The binder covered a largely hydrophobic, mostly helical surface on the core shell protein Gag P30 domain-containing protein from Chiloscyllium punctatum. It was a 92-residue minibinder, and it lay against the target through its third and fourth helices.

Target sequence: MVILGIKEAAPRSQNFVKSFEVRQEKDETPSAFLKRLKEATRKYSGMDPDNPLAEGLLKVQFVTKSWPDIQKKLQKLDGWSERQMEELLREAQKVYVKRED

Starting binder: MRRKRRRIKRLLRRIRAILREPRSNYREFIRRLIDAFSELAEHTDNPEIRALARFILRQLKEFRDTDPSFEFVRGFVRQLLRLLEFLQEASQ

The predicted pose of the binder on its target:
Amino acid sequence: MVILGIKEAAPRSQNFVKSFEVRQEKDETPSAFLKRLKEATRKYSGMDPDNPLAEGLLKVQFVTKSWPDIQKKLQKLDGWSERQMEELLREAQKVYVKRED
Amino acid sequence: MRRKRRRIKRLLRRIRAILREPRSNYREFIRRLIDAFSELAEHTDNPEIRALARFILRQLKEFRDTDPSFEFVRGFVRQLLRLLEFLQEASQ
Repeated sequence: MVILGIKEAAPRSQNFVKSFEVRQEKDETPSAFLKRLKEATRKYSGMDPDNPLAEGLLKVQFVTKSWPDIQKKLQKLDGWSERQMEELLREAQKVYVKRED
Repeated sequence: MRRKRRRIKRLLRRIRAILREPRSNYREFIRRLIDAFSELAEHTDNPEIRALARFILRQLKEFRDTDPSFEFVRGFVRQLLRLLEFLQEASQ
């Protein structure tokens, strides 16, 4: 259990769902999108993005707020919510690179 | 106060039980989750839990239209349930 990071961040509690307003933007790479999600999580929930609870939240946000074709790819991964974020990012990047054409 | 905290804990346990049940009907699974999160949003005194429950409700209602897989919805709810459980433990 990781408690210290949450206490240190002492968030303004009514704002954490604002991190769910972040969506992947038109020209944004999946990596840049994930960076903004981590920043939003820290800002609005006060959790360190490396906190296991924050990581689970980030996975949900990443999968549900990415572009629709990336979402479809990630939905097909067995146990998507239990995979490492790095795996989800790699799969999203594969879709992203193909679209740049 | 103390009775409301016990009620919230029971609601969270009910949601966890819904997630563990063998899948028999996707529409019923979604309906039961919506009912449980609606009750959670209505009865919690914690504004963070209320806000998160309302967010989850919005997503579940959208899932009725977009029809994602059972495993996608389970993963979505399971991850957010962990956060709800943490918020409940951290609250007074």

At the outset, binder helix 3 rested on the target's F16, V17 and F20, while helix 4 ran from W80 and Q75 across V60 to L57, L53 and F16. All structures and binding outcomes here were computed, and none was measured at the bench. Each design was made from the best one so far, called the template, and replacements always refer to the binder.

## Design 1: F76H and L80V

In helix 4, F76 lay against target V60 and T64, and L80 also touched V60. In terms of predicted binding, the pair was a step backward from the template.

Both new residues still reached target V60, and H76 traded T64 for W80. A polar ring may have suited this greasy spot poorly, or valine's modest helix propensity may have contributed.

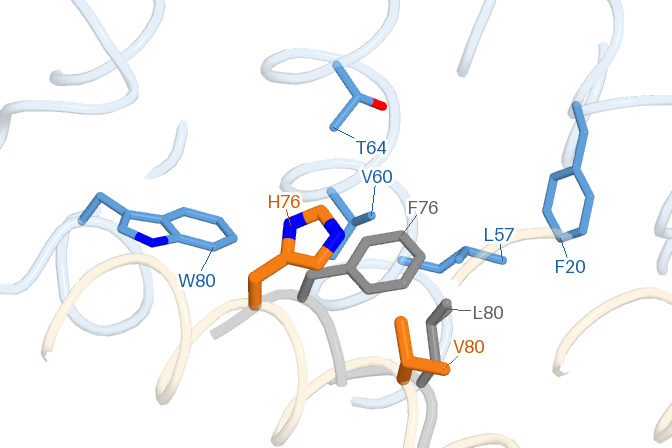
F76H and L80V near target V60, T64 and W80, with old side chains gray, new ones orange and target residues blue. Dashes in these pictures mark polar contacts in a single prediction; some don't hold up in repeat predictions, and the text doesn't count them.

## Design 2: F72I and Q79A

F72 nestled among target V63, Q75 and W80, while Q79, further along helix 4, covered G56, V60 and S81. With these replacements in place, the modelled binder underperformed the template.

I72 lost target V63, A79 touched only L57, and the binder shifted position. Shrinking both side chains probably removed support that held helix 4 in place.

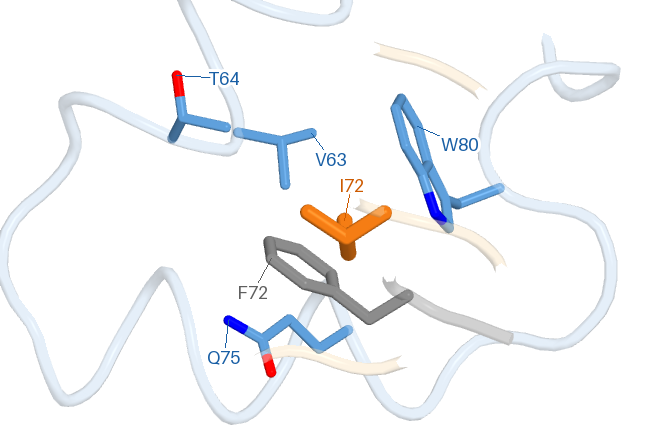
F72I beside target V63, Q75 and W80.

## Design 3: L52Y, F55M and G75L

In helix 3, L52 contacted target F16 and F20, and F55 leaned on F20. G75, in helix 4, only grazed target W80 and S81. The computed takeaway for this trio was that binding deteriorated.

Y52 exchanged target F20 for V17, M55 kept F20, and L75 settled against W80. A bulkier residue at 52 or the missing ring at 55 could have outweighed the added packing.

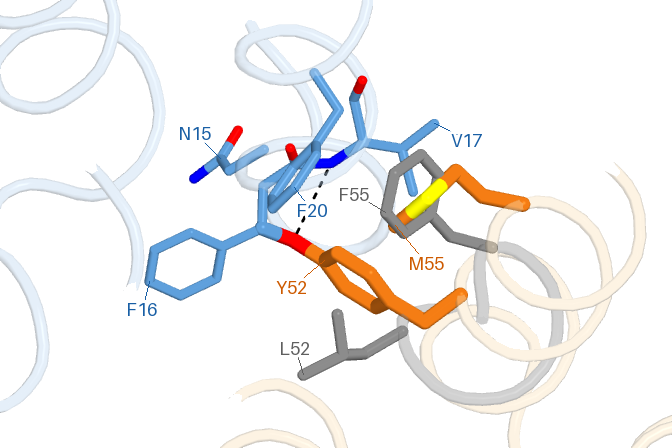
L52Y and F55M near target F16, V17 and F20.

## Design 4: F72I and F76M

These neighboring helix 4 rings covered target V63, Q75 and W80 (from F72) and V60 and T64 (from F76). The model said that replacing both weakened the interface.

I72 retained only target Q75, and M76 only V60. Binder S69 gained a hydrogen bond to target Q75, which apparently could not make up for the lost hydrophobic packing.

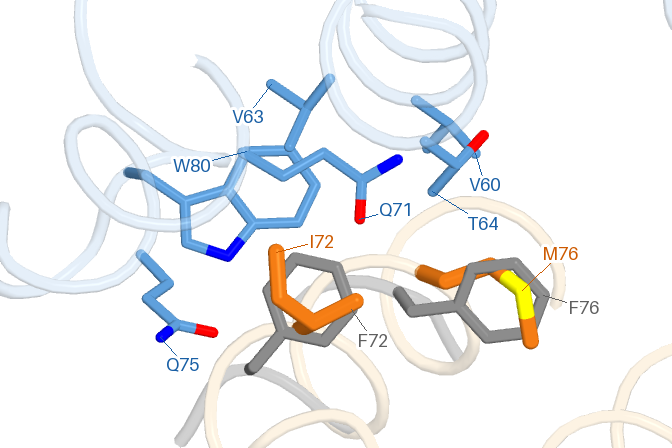
F72I and F76M near target V60, V63, T64, Q75 and W80.

## Design 5: E48D, L52N and E71L

E48 and L52 both rested on target F16, with L52 also on F20, while E71 in helix 4 brushed W80. For predicted binding, this combination was a step down from the template.

D48 hydrogen-bonded to target S13, but N52 left the phenylalanines and L71 stayed peripheral. Withdrawing a leucine from that aromatic patch was a plausible cost.

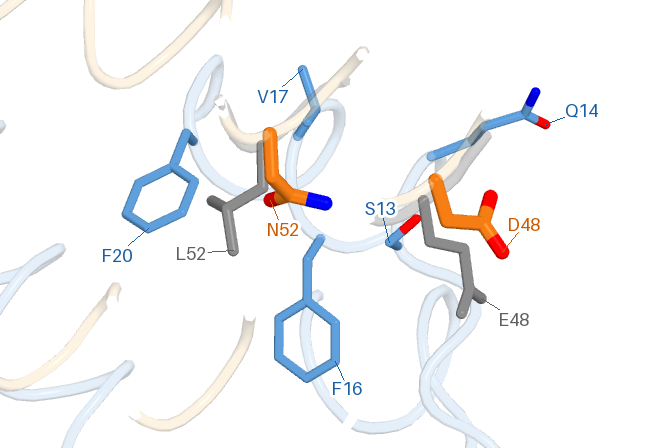
E48D and L52N near target S13, F16, V17 and F20.

## Design 6: G75A and F76W

G75 hardly met target W80 and S81, and F76 sat on V60 and T64. With both replacements in place, the binder roughly matched the template in the prediction.

Both new residues packed against target W80, and W76 kept V60 while hydrogen-bonding to T64. Losses elsewhere, including binder L52's contact with target F16, may have offset these gains. The template was retained.

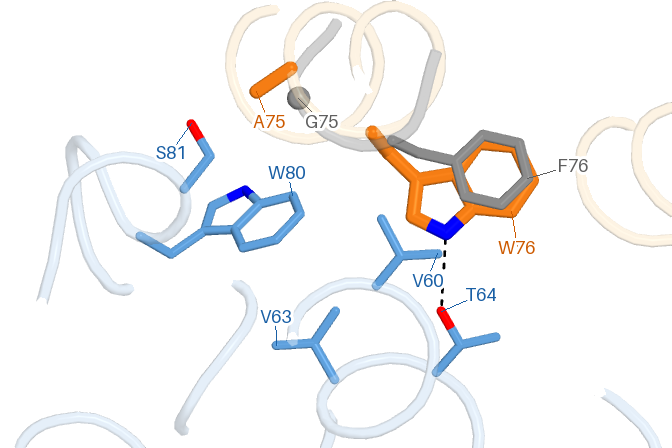
G75A and F76W near target V60, T64 and W80.

## Design 7: L83H and L87I

Toward the end of helix 4, L83 touched target L57 and L87 touched F16. The upshot was that predicted binding declined.

H83 reached target F16, M47 and L53, while I87 nearly lost F16. Histidine's wider reach put polar atoms among nonpolar side chains, which, like the loosened contact at 87, may have been unfavorable.

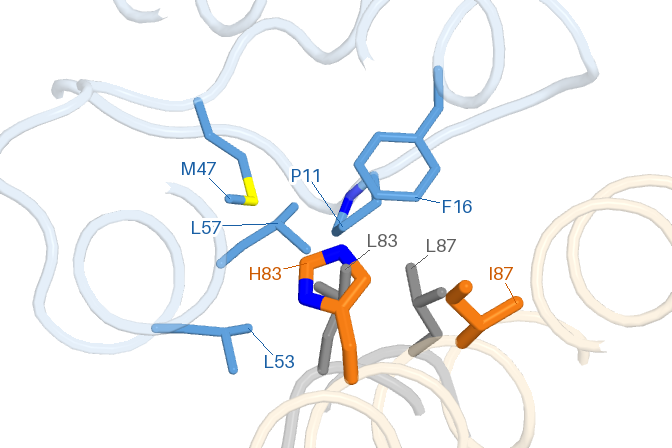
L83H and L87I near target F16, M47, L53 and L57.

## Design 8: Q59N and L87F

Q59 in helix 3 had no consistent partner on the target, and L87 lay against target F16. According to the model, these replacements strengthened the interface.

F87 stayed on target F16, and N59 skimmed T64. Binder Q79 also gained a hydrogen bond to the backbone of target S81. Aromatic packing at 87 was an appealing explanation, though it was not tested alone. Both replacements entered the template.

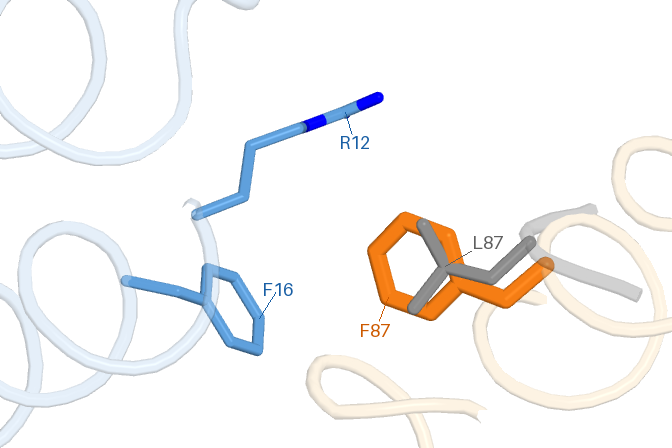
L87F beside target R12 and F16.

## Design 9: F72I and L80I

F72 packed against target V63, Q75 and W80, with a backbone hydrogen bond to W80, and L80 now touched L57 and V60. In terms of predicted binding, the pair was a large step backward.

The model could not place this binder reliably, so there were no contacts to interpret. F72I had now appeared in three losing designs, always with another replacement, which suggested that the ring mattered.

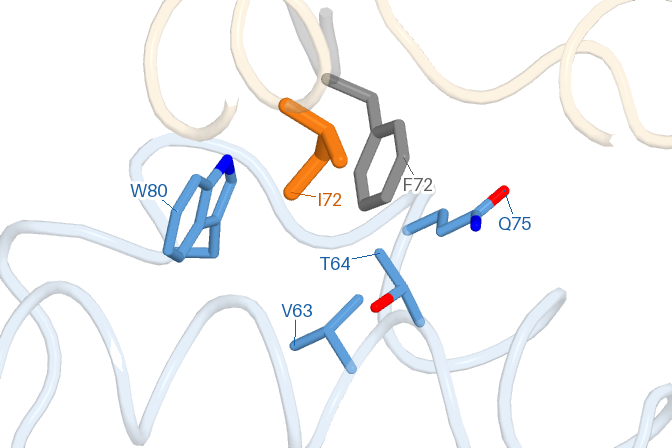
F72I with target V63, Q75 and W80.

## Design 10: P47H and F72Y

P47 in helix 3 touched target S13, and F72 occupied its niche among V63, Q75 and W80. With histidine and tyrosine there, the modelled binder performed about as well as the template.

H47 only brushed target Q14 and F16. Y72 preserved phenylalanine's packing partners, though not its backbone hydrogen bond, so the site appeared to accept either ring. Neither replacement was kept.

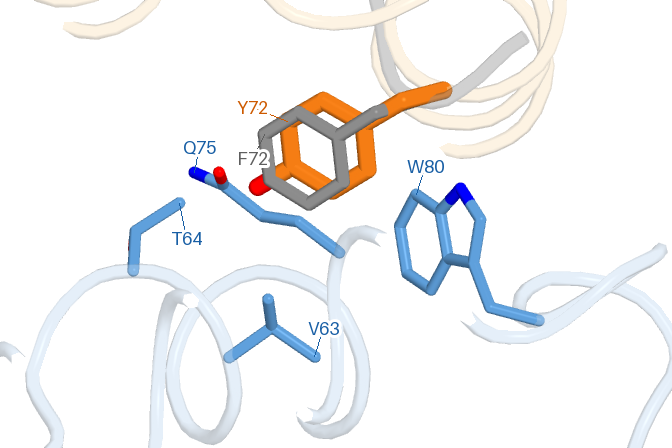
F72Y among target V63, Q75 and W80.

## Design 11: E48N and Q79H

In this template, E48 leaned on target R12. Q79 covered G56, V60 and S81 and hydrogen-bonded to the S81 backbone. The takeaway here was that predicted binding improved.

N48 moved onto target F16. H79 left V60 but kept G56, S81 and the hydrogen bond. A neutral residue may have been more comfortable beside F16, and a flat ring may have fitted well over the target's glycine. Both were carried forward.

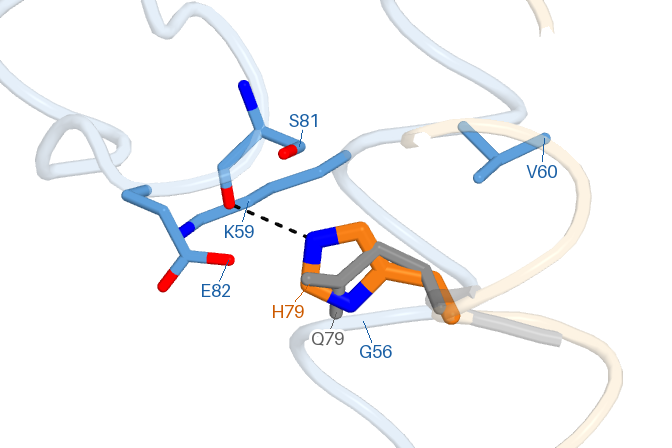
Q79H beside target G56, V60 and S81.

## Design 12: R2P, F63Y and F76M

Neither R2, near the N-terminus, nor F63 in helix 3 engaged the target steadily, whereas F76 touched target V60, T64 and W80. The model said this set strengthened the interface.

P2 remained uninvolved, Y63 grazed target T64 and Q75, and M76 held V60 and W80. The contacts did not clearly explain the gain, but methionine seemed acceptable at 76 with F72 present, unlike in design 4. All three joined the template.

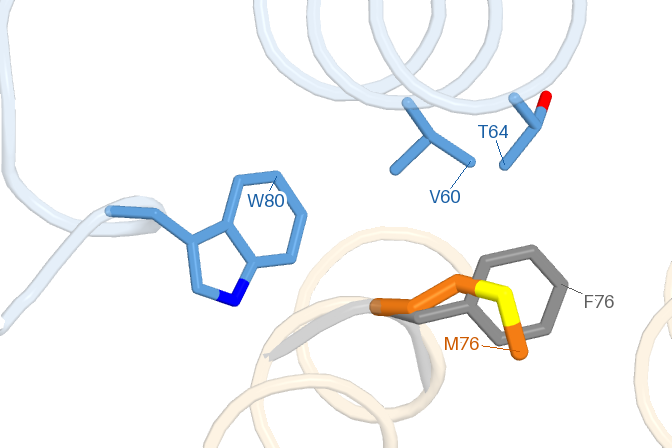
F76M near target V60, T64 and W80.

## Design 13: L80F and F86L

L80 lay on target L57 and V60, and F86, late in helix 4, lay on L53. For predicted binding, this exchange was a major setback against the template.

L86 kept target L53, and F80 reached F20 and L57. However, binder F55 lost target V60, and H79 lost its hydrogen bond to S81. The larger residue at 80 may have crowded its neighbors out of position.

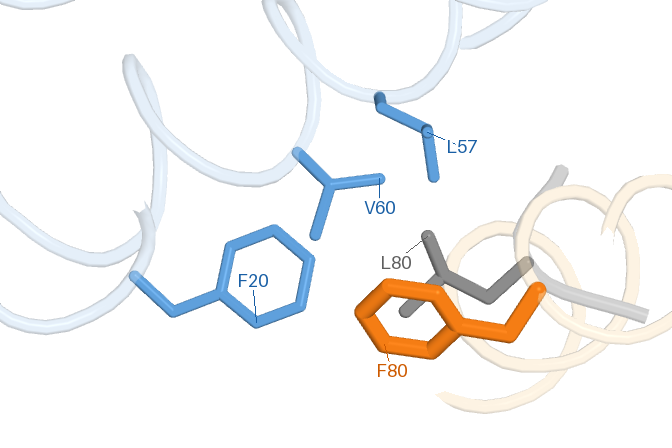
L80F near target F20, L57 and V60.

## Design 14: A51N and A90F

A51 in helix 3 sat against target F16, while A90, near the C-terminus, had no lasting target contact. With both enlarged, the binder was predicted to underperform the template.

N51 gave up target F16 for a hydrogen bond to the S13 backbone, and F90 found no partner. Swapping close nonpolar packing for a polar contact was probably a poor trade.

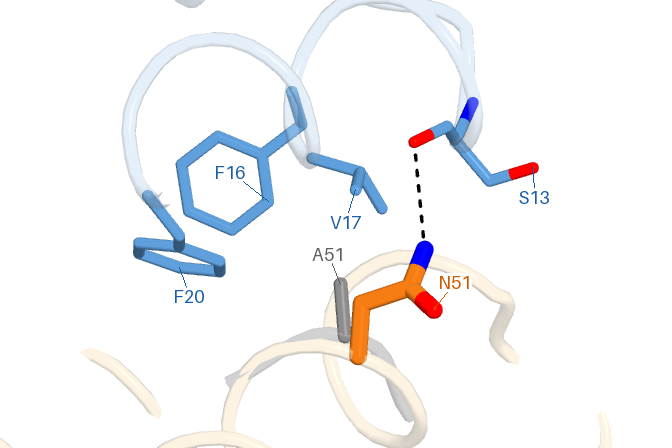
A51N near target S13, F16 and V17.

## Design 15: L52F and F55Y

Both helix 3 residues touched target F20, and F55 also extended to V60 and K65. The takeaway was that computed binding deteriorated sharply.

F52 spread across target F16, F20 and L57, but Y55 kept only F20, and binder L80 lost target L57. Extra bulk at 52, or a poorly accommodated hydroxyl at 55, may have disrupted the central packing.

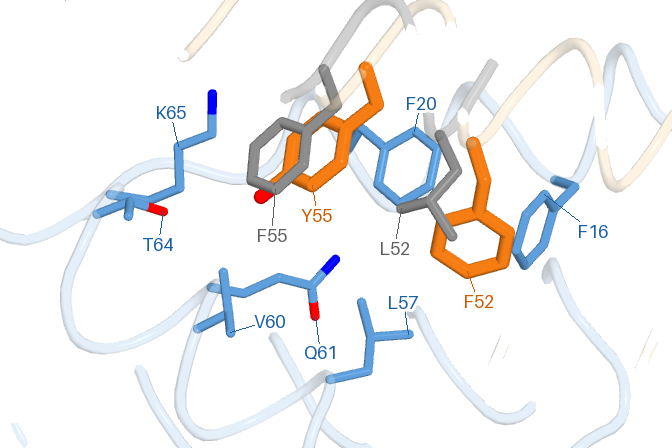
L52F and F55Y near target F16, F20, L57, V60 and K65.

## Design 16: A51L, Y63W and S69N

A51 rested on target F16, Y63 skimmed T64 and Q75, and S69, in the loop before helix 4, brushed Q75. The model said these replacements greatly weakened the interface.

L51 shifted from target F16 to V17, W63 stayed marginal, and N69 hydrogen-bonded to the Q75 backbone. As in design 14, a larger residue at 51 lost F16, hinting that space there was tight.

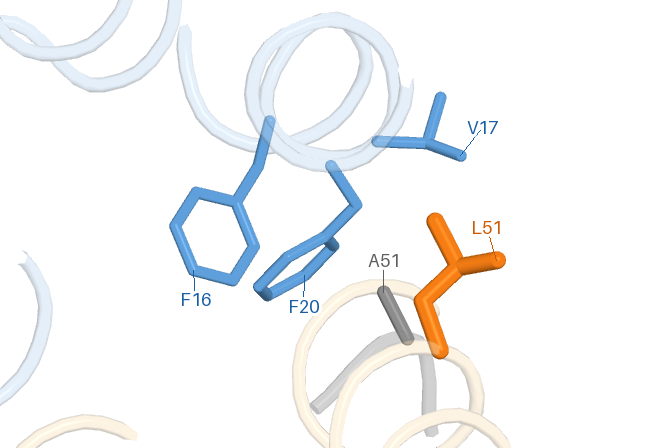
A51L near target F16, V17 and F20.

## Design 17: A51I, F72E and L80R

A51 touched target F16, F72 held V63, Q75 and W80, and L80 contacted L57 and V60. In terms of predicted binding, this design fell far behind the template.

No trustworthy bound arrangement emerged. Putting charges at two hydrophobic sites would be expected to cost dearly, because charged groups must shed water to be buried. Enlarging residue 51 may have added to the trouble.

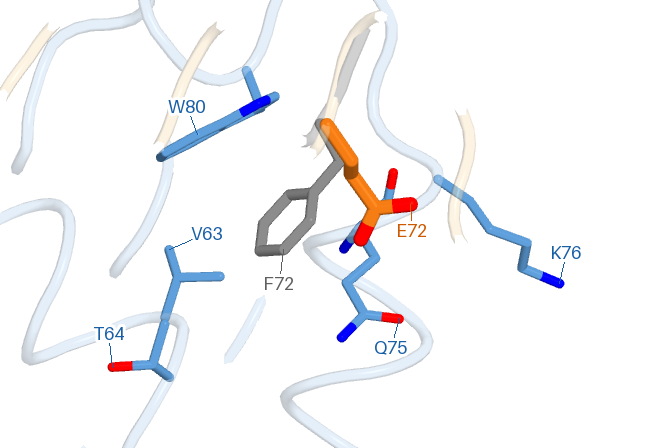
F72E near target V63, Q75 and W80, with the variant laid onto the earlier design's pose.

## Design 18: R23H and L80G

R23 sat in a loop with no stable target contact, and L80 packed against target L57 and V60. With these replacements in place, the modelled binder outperformed the template.

Neither new residue engaged the target steadily, but binder F55 gained target L57 and Q61. Removing the leucine may have let that ring settle more fully, although a contribution from R23H could not be excluded. Both were kept.

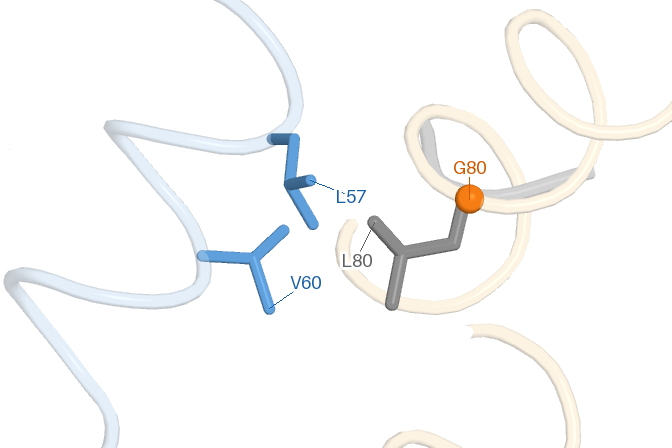
L80G beside target L57 and V60.

## The resulting binder

Design 18 was the best overall, with a confidently modelled interface and far better predicted binding than the start. It carried R2P, R23H, E48N, Q59N, F63Y, F76M, Q79H, L80G and L87F.

Final binder: MPRKRRRIKRLLRRIRAILREPHSNYREFIRRLIDAFSELAEHTDNPNIRALARFILRNLKEYRDTDPSFEFVRGMVRHGLRLLEFFQEASQ

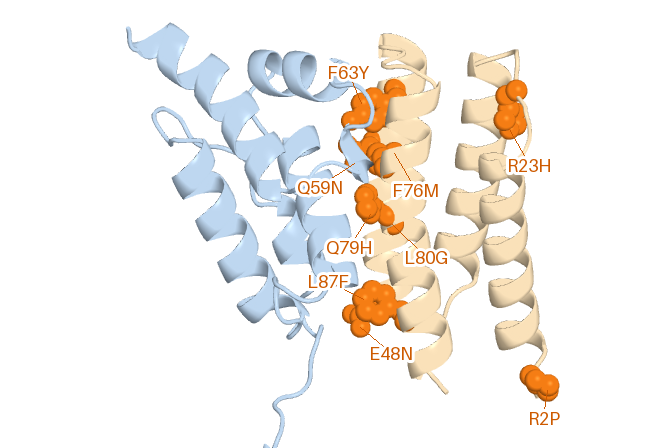
The final complex, with the target pale blue, the binder pale orange and side chains that differ from the start as orange spheres.

## What this target wants

Because replacements always came in groups, these preferences are inferences. On binder helix 3, the predictions favored a neutral N48 and a small A51 beside target F16, leucine at 52 against F20 and L57, and phenylalanine at 55 spanning F20, L57, V60, Q61 and K65.

On helix 4, they favored an aromatic residue at 72 among target V63, Q75 and W80, and a sizeable hydrophobe at 76 over V60. Binder H79 supplied a hydrogen bond to the target's S81 backbone, while L83, F86 and F87 covered the nonpolar patch of target M47, L53, L57 and F16. At binder position 80 they favored glycine, apparently leaving room for F55.

The predictions argued against enlarging binder residues 51, 52 or 80, removing the ring at 72, and placing polar or charged groups in the hydrophobic center. New hydrogen bonds at the rim did not rescue designs that gave up that central packing.